Interviewer: The target is a response regulator from Dyadobacter alkalitolerans.

Its sequence is: MFIKTLLKMHILIAEDDQDDQEIIKLALDRLDVNISLKMVENGQQALDYLSLLADDQLPCMAILDMNMPVMNGLQTLELMNAQQRCKQIPKVIFSTSDSADYKAKSLDHGAVDYVVKPLSLKEFVVCLDKMIDYCRGK

The starting nanobody is: QVQLQESGGGLVQAGGSLRLSCAVSGITFSSASMYWYRQAPGKQRELVAIITDDGNTNYADSAKGRFTISRDNTKNTVYLQMDNLKPEDTAVYYCNAYLSDSSYWGQGTQVTVSS

In silico complex, binder last:
């Protein structure tokens, strides 16, 4: 039975693009880490998911795409940081844009990092390996 | 041209209530997610509440139980009912619309809560 595996760390990922979802899943599978994934398609779904969890079940980090319908990454970051139970979750903005303005706003509003999406699976593996250090207590 | 016009701010005693309104034109309001933000002097702007196009709501902890966001799609208007107001609620309150990867901002309305 798998009760102990329900206590494993997990990463919440908010990403609306199906191709990016698949690349992220493949990259994390290649890293062979003992961390599971919860994938949602926008910020509202991210907050709905978090609302269903007990405090000790919260993800060890969240990766938020900047551009999503309904509630984008920055808006999701802002609302999570406005809720005490979610404030301590490390949040990384993951964006196709290298906008200095969005990076500054994200960090000012409490993102631990702003990471520009790479173009290849190899680069995604490297990029995600660095990001999941936030789950490793970095 | 997109226009967001807040109203309903003012001076109120602690424990009192205000209702803010934001009238929106120039976008398809029923498809937009609507937000209330606030900014107190010397502080960062903070998100207060959201109501999505399908009516789902979320609140900052500071607003939960005291504030209610609602929308009327026939009037293209979003509301923030603020009850049991406290001096720390003193801020400029801004309406924001999010549609098609774009955000649109109102000019803000001042709320001042005296002790």
């Amino acid at each position: 039975m798998f009760i102990k595996t329900l206590l494993k760390m997990h990463i919440l990922i908010a990403e609306d693009d199906q191709d990016d979802q698949e690349i992220i899943k493949l990259a994390l599978d290649r890293l062979d880490v003992n961390i599971s994934l919860k994938m949602v398609e926008n910020g509202q779904q991210a907050l709905d998911y978090l609302s269903l969890l007990a405090d000790d079940q919260l993800p060890c980090m969240a990766i938020l795409d900047m551009n999503m319908p309904v509630m984008n990454g920055l808006q999701t970051l802002e609302l999570m940081n406005a809720q005490q139970r979610c404030k301590q979750i490390p949040k990384v903005i993951f964006s196709t844009s290298d906008s200095a303005d969005y990076k500054a706003k994200s960090l000012d509003h409490g993102a631990v990092d702003y990471v520009v999406k790479p173009l290849s699976l190899k680069e995604f593996v490297v990029c995600l390996d660095k990001m999941i250090d936030y789950c490793r207590g970095k | 041209q997109v226009q967001l016009q807040e109203s309903g701010g003012g001076l109120v005693q602690a424990g009192g209530s205000l209702r803010l309104s934001c009238a929106v034109s120039g976008i398809t309001f029923s498809s937009a997610s609507m937000y209330w933000y606030r900014q107190a002097p010397g502080k960062q702007r903070e998100l207060v509440a959201i109501i999505t196009d399908d009516g789902n709501t979320n609140y900052a902890d500071s607003a939960k139980g005291r504030f209610t966001i609602s929308r009327d799609n026939t009037k293209n208007t979003v509301y923030l009912q603020m009850d049991n107001l406290k001096p720390e609620d003193t801020a400029v309150y801004y309406c924001n619309a999010y549609l098609s990867d774009s955000s649109y901002w109102g000019q803000g309305t001042q709320v001042t809560v005296s002790s």

Designer: Every structure and binding outcome here comes from computation rather than measurement.

Interviewer: Numbering sequentially along each chain, take the binder mutant Ser33Gln/Tyr35Gln/Thr52Leu. If built, would it beat the starting design?

Designer: Probably not; it is predicted to fall far short. In the starting design, our baseline, binder Ser33 and Tyr35 hydrogen-bond to the backbone of target Val70. Tyr35 also bonds to target Gln75, and binder Thr52 rests against target Gln44 and Val70. The mutant has no reliable placement, and no single mutation can be blamed.

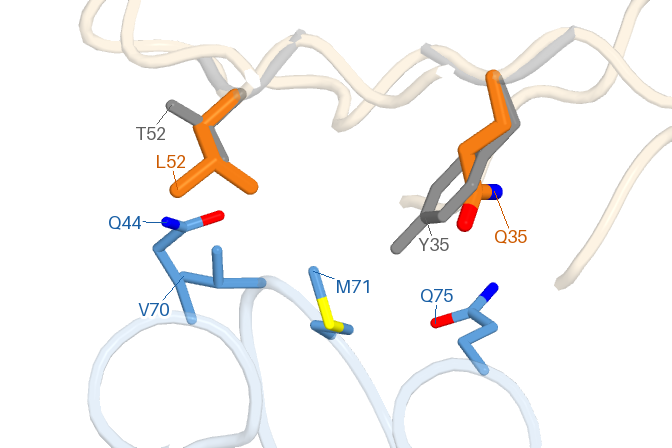
Thr52Leu and Tyr35Gln are laid onto the earlier pose, with old side chains gray, new ones orange, and target Gln44, Val70, Met71 and Gln75 blue. Here and below, any dashes link polar atoms that lie close in one sampled model; the discussion ignores those that don't recur across predictions.

Interviewer: Describe how Tyr35Lys binds compared with the baseline.

Designer: It is predicted to bind far more weakly, with no convincing docking. A flexible, charged lysine may be a poor substitute for a ring lying against target Gln75.

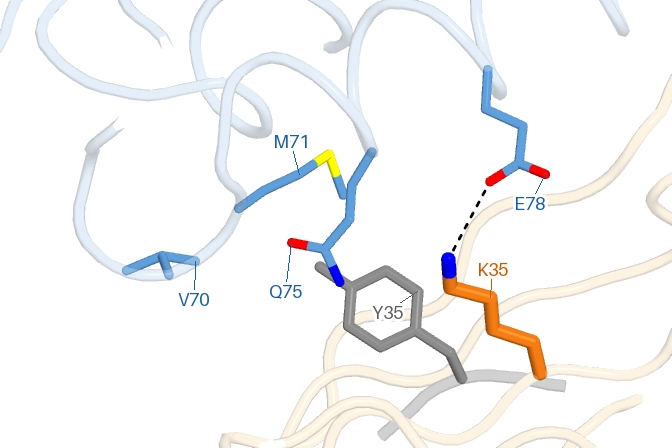
Tyr35Lys is shown with target Val70, Met71, Gln75 and Glu78.

Interviewer: Pick the word for Ser33Pro/Tyr59Arg/Tyr98Thr: stronger or weaker?

Designer: Much weaker, by prediction. In the baseline, binder Tyr98 bonds to the backbone of target Met68 and lies across Val70, Asn72 and Gln75, while binder Tyr59 bonds through its backbone to target Gln83. Threonine lacks tyrosine's reach and proline lacks serine's hydroxyl, but the mutant's position is uncertain and the causes can't be separated.

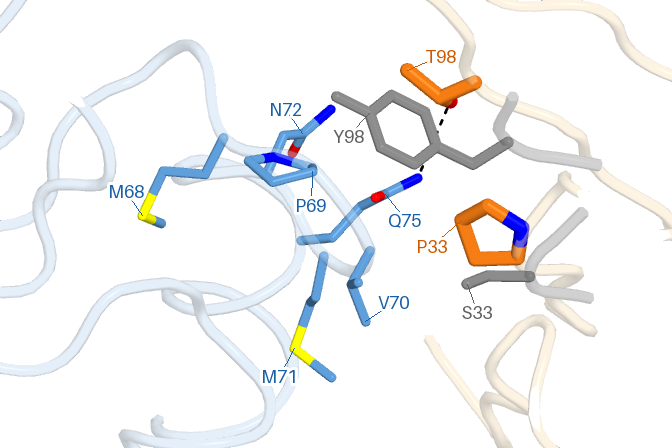
Tyr98Thr and Ser33Pro appear beside target Met68 through Asn72 and Gln75.

Interviewer: Should Asn58Gly be avoided?

Designer: Yes, predicted binding drops sharply. Binder Asn58, in CDR2, hydrogen-bonds to target Gln44 and touches target Leu47 and Leu79. Glycine has no side chain for either job, which may be why no dependable complex emerges.

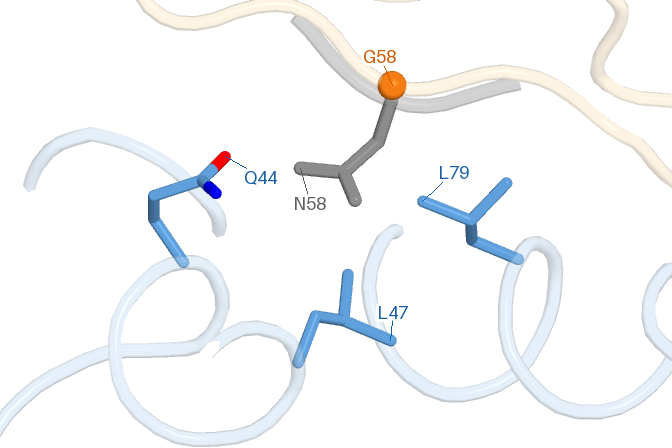
Asn58Gly is laid onto the earlier pose near target Gln44, Leu47 and Leu79.

Interviewer: Assuming Asn58His were built, would it beat the baseline?

Designer: Probably not; they're predicted to be about even. Histidine keeps contact with target Leu47 and Leu79 and exchanges the bond to target Gln44 for one to Asp48. That looks like an equal trade, and the baseline stays.

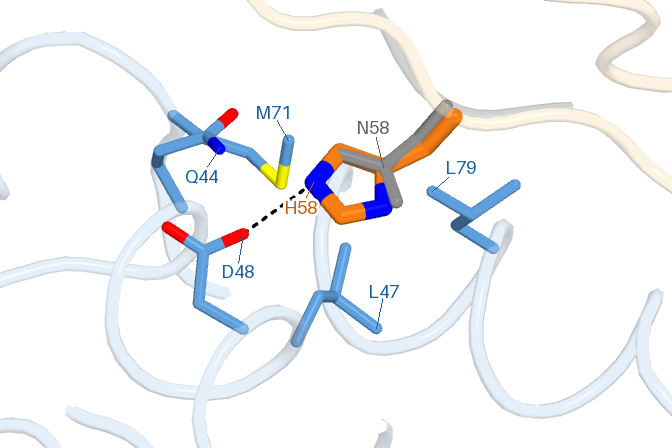
Asn58His is shown with target Gln44, Leu47, Asp48, Met71 and Leu79.

Interviewer: How does Ser33Asn compare with the baseline?

Designer: Its modelled binding is far weaker. The small serine in CDR1 bonds directly to the backbone of target Val70. Asparagine can donate hydrogen bonds too, but may be too bulky at such close range, though the mutant gives no trustworthy structure to check.

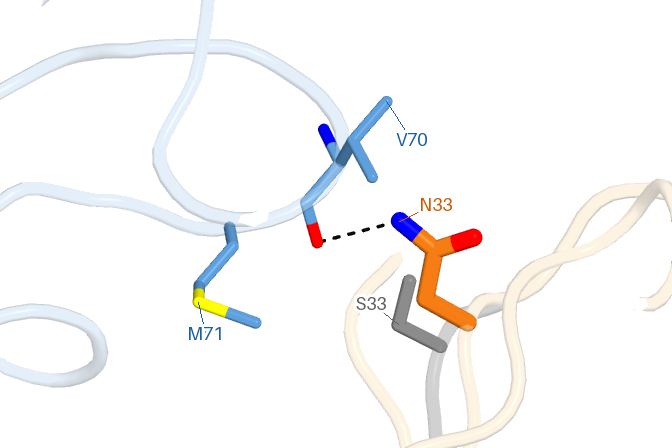
Ser33Asn appears beside target Val70 and Met71.

Interviewer: Stronger or weaker for Asn58Tyr?

Designer: Much stronger, the prediction says, and it becomes the baseline. Tyrosine hydrogen-bonds to both target Gln44 and Asp48, where asparagine reaches only Gln44. It also nestles against those residues and target Leu47, Met71 and Leu79, while binder Asp54 gains a bond to target Gln44. A large ring with a polar tip seems to suit this hydrophobic patch and its polar rim.

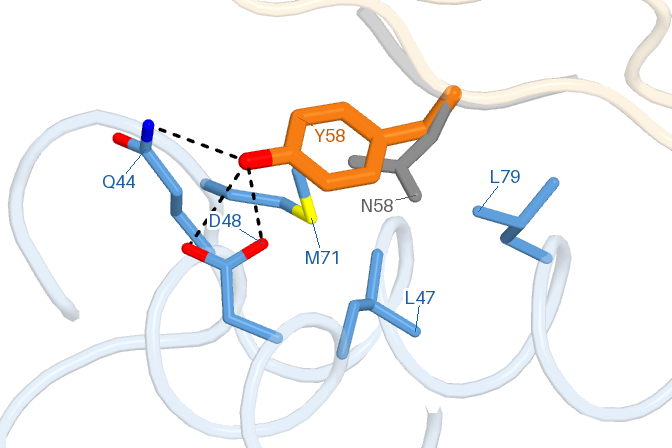
Asn58Tyr is shown among target Gln44, Leu47, Asp48, Met71 and Leu79.

Interviewer: Should Tyr98Asn be avoided?

Designer: Yes, computed binding falls steeply, and the binder finds no clear seat. In this baseline, Tyr98 in CDR3 covers target Val70, Met71, Asn72 and Gln75 while bonding to the Met68 backbone. Asparagine is probably too short to do both.

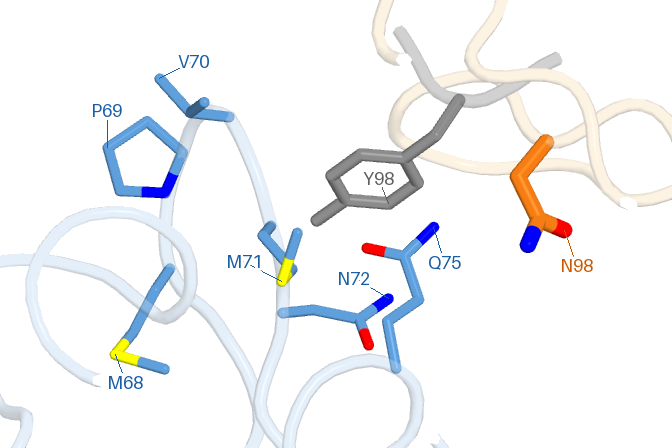
Tyr98Asn appears with target Met68 through Asn72 and Gln75.

Interviewer: Would Ser33Trp/Thr52Asp/Asp101Met, if built, outdo the baseline?

Designer: Probably not; it is expected to fall well short. The binder adopts a different pose. Its residue 33 leaves target Val70 for Leu6 and Leu7, and residue 52 loses any steady contact. Binder residue 101, which only grazes target Asn67 and Met68 as aspartate, now meets His10, Ser36, Leu37 and Lys38, with a backbone bond to target Tyr49. These new contacts apparently don't make up for the old ones.

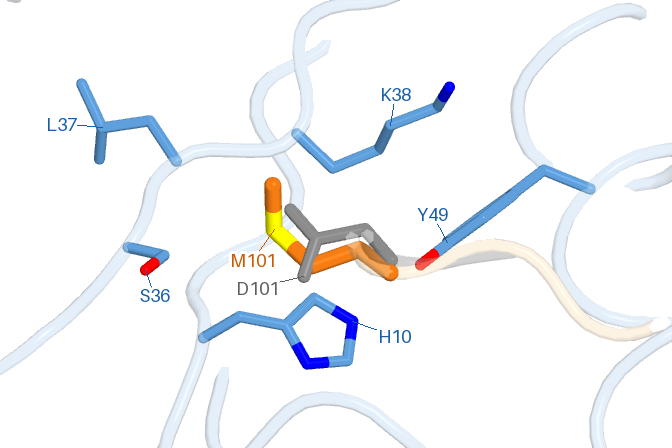
Asp101Met is shown near target His10, Ser36, Leu37, Lys38 and Tyr49, with the old binder laid onto the new pose.

Interviewer: Describe the binding of Tyr98Arg relative to the baseline.

Designer: It is predicted to be far weaker, with no settled arrangement. Arginine is long, but it adds charge and lacks the aromatic ring that covers target Val70 and Met71, so length alone seems insufficient.

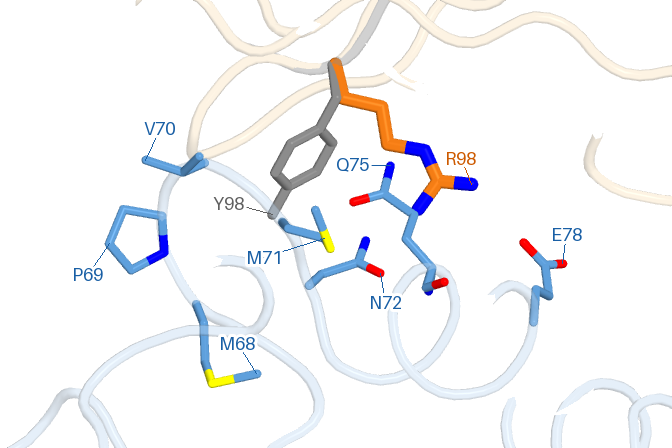
Tyr98Arg is laid onto the earlier pose beside target Met68 through Asn72, Gln75 and Glu78.

Interviewer: Which word fits Ser103Asp, stronger or weaker?

Designer: Stronger, as modelled, so it joins Asn58Tyr in the baseline. Serine at this CDR3 position only brushes target Gln75, whereas aspartate hydrogen-bonds to it. The carboxylate reaches a little farther and is a good acceptor for an amide, which plausibly explains the gain.

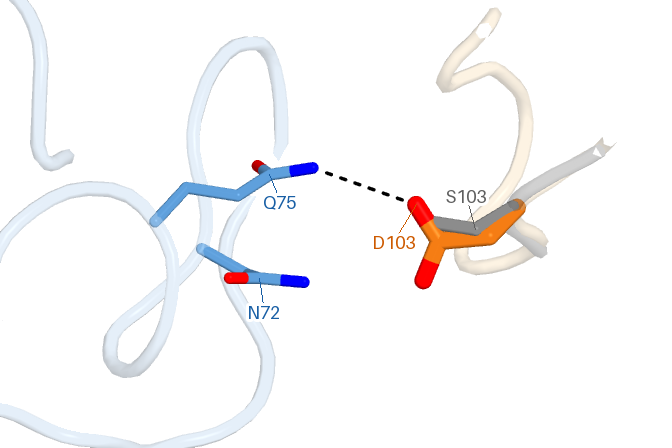
Ser103Asp appears beside target Asn72 and Gln75.

Interviewer: Is Tyr98Gly one to avoid?

Designer: Yes, expected binding drops heavily, and the docking becomes unreliable. Glycine removes both the ring that covers the target loop and the hydroxyl available to its Met68 backbone, and it may also loosen CDR3.

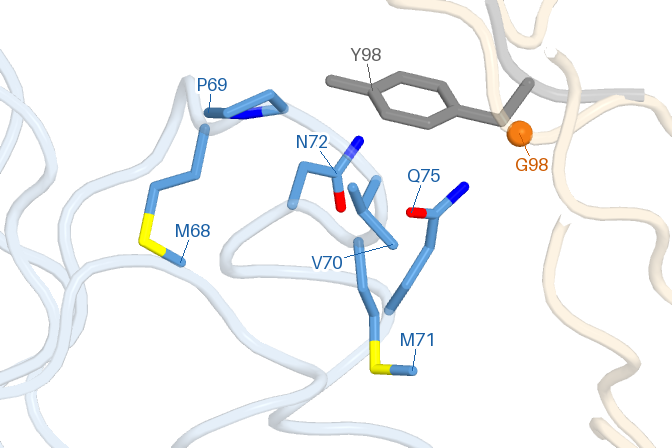
Tyr98Gly is laid onto the earlier pose with target Met68 through Asn72 and Gln75.

Interviewer: Assuming Ile50Met were made, would it beat the baseline?

Designer: Probably not; it is predicted to fall short. Binder Ile50, in CDR2, touches target Met71 and Leu79, while methionine keeps only Met71. Binder Thr52 and Asp54 also lose bonds to target Gln44, and binder Tyr58 loses contact with target Met71. Both side chains are hydrophobic, so isoleucine's branched shape may help seat its neighbours.

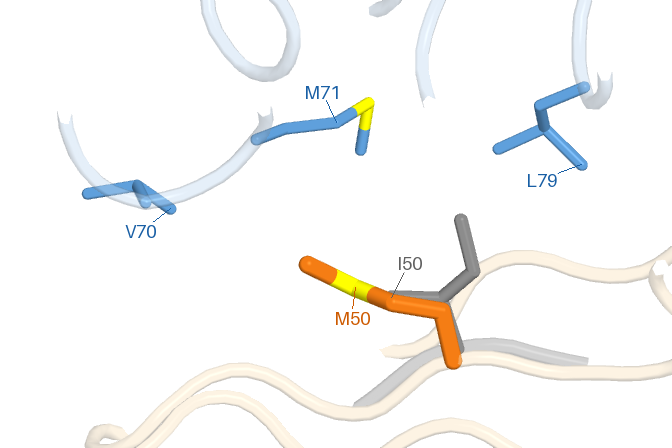
Ile50Met is shown with target Val70, Met71 and Leu79.

Interviewer: How does Tyr59Phe bind next to the baseline?

Designer: About equally, by prediction, so the baseline stands. This CDR2 residue bonds to target Gln83 through its backbone both before and after, which is probably why the hydroxyl is dispensable.

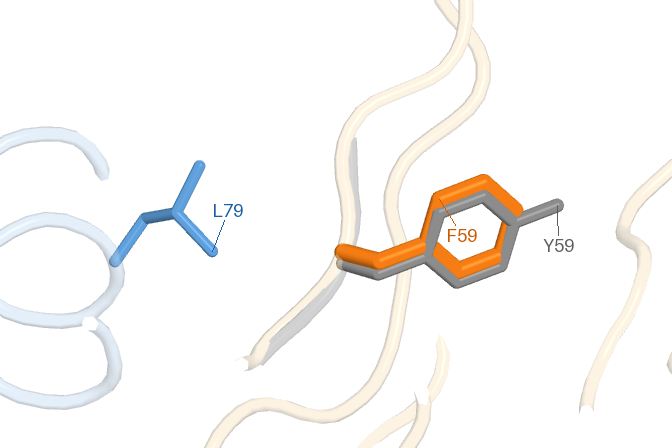
Tyr59Phe appears with target Leu79.

Interviewer: Stronger or weaker for Tyr58Glu/Tyr59Pro/Asp101Asn?

Designer: Far weaker in the computation, with no credible placement. Glutamate would put a negative charge near target Asp48 and remove the ring from the hydrophobic patch. Proline could disturb the backbone bond to target Gln83, while binder Asp101 has only a glancing contact with target Met68 to lose. None of these effects is isolated here.

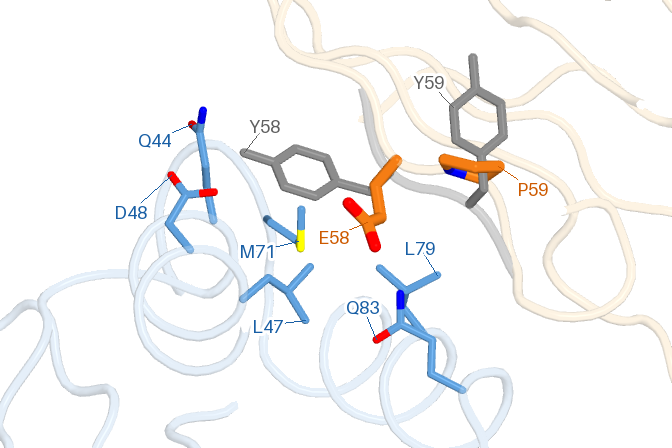
Tyr58Glu and Tyr59Pro are laid onto the earlier pose near target Gln44, Leu47, Asp48, Met71, Leu79 and Gln83.

Interviewer: Should Tyr58Asn/Tyr98Phe/Ser100Asp be avoided?

Designer: Yes, predicted binding falls a long way, leaving the complex ill defined. The binder gives up its earlier gain at position 58 and the Tyr98 hydroxyl that presumably bonds to target Met68. It also adds charge at position 100, where serine has no lasting target contact. The cost of phenylalanine alone remains unknown.

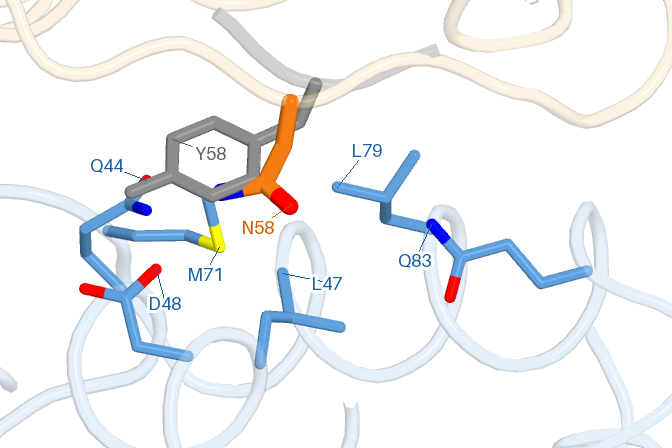
Tyr58Asn is shown with target Gln44, Leu47, Asp48, Met71, Leu79 and Gln83.

Interviewer: If Tyr35Leu/Tyr59Phe/Asp101Glu were built, would it beat the baseline?

Designer: Most likely, yes; predicted binding improves, and all three mutations carry forward. Binder Leu35 still leans on target Gln75 but loses tyrosine's bonds to it and to Val70. Binder Phe59 keeps the backbone bond to target Gln83. Binder residue 101 goes from skimming target Met68 to sitting near the like-charged Asp16, and binder Ile50 loses touch with target Leu79. The contacts don't explain the gain. Tyr59Phe is neutral alone, but neither of the other mutations is isolated.

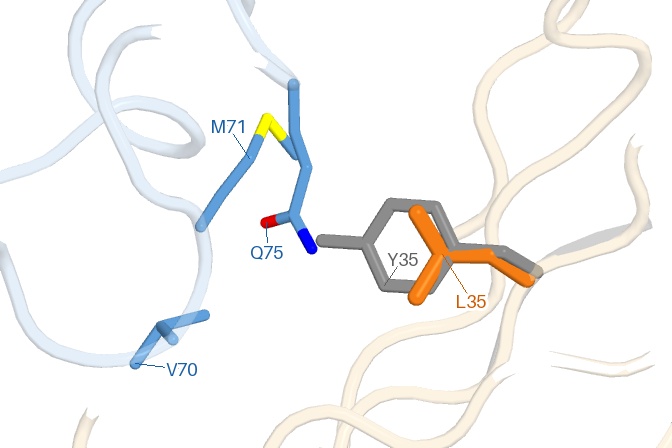
Tyr35Leu appears beside target Val70, Met71 and Gln75.

Interviewer: Which design is best overall?

Designer: The one carrying Tyr35Leu/Asn58Tyr/Tyr59Phe/Asp101Glu/Ser103Asp. It is predicted to bind far better than the start, with a confidently modelled interface.

Its sequence is: QVQLQESGGGLVQAGGSLRLSCAVSGITFSSASMLWYRQAPGKQRELVAIITDDGNTYFADSAKGRFTISRDNTKNTVYLQMDNLKPEDTAVYYCNAYLSESDYWGQGTQVTVSS

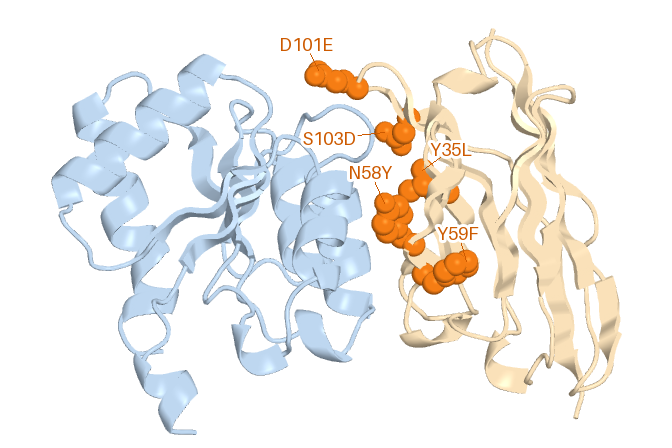
The whole final complex shows the target in pale blue, the binder in pale orange, and side chains that differ from the start as orange spheres.

Interviewer: What does this target want from a binder?

Designer: The predictions favor tyrosines at binder positions 58 and 98. The first covers target Leu47, Met71 and Leu79 while bonding to Gln44 and Asp48, and the second spans the target loop from Met68 to Asn72. Around them, the binder does best with a small serine at 33, a branched isoleucine at 50, and polar Thr52 and Asp54 facing target Gln44. Aspartate at 103 is favored too, though its bond to target Gln75 isn't evident in the final model. Position 35 accepts tyrosine or, in combination, leucine, suggesting that nonpolar surface matters more than hydrogen bonding there. Position 59 takes tyrosine or phenylalanine.

The framework also makes contacts, though no mutant probes them. Binder Tyr37 and Leu47 meet target Glu78, binder Gln44 meets target Asp108 and His109, and binder Asp61 meets target Ala82 through Gln84.

The predictions argue against glycine at binder position 58, small or charged replacements at 98, larger residues at 33, lysine at 35 and methionine at 50.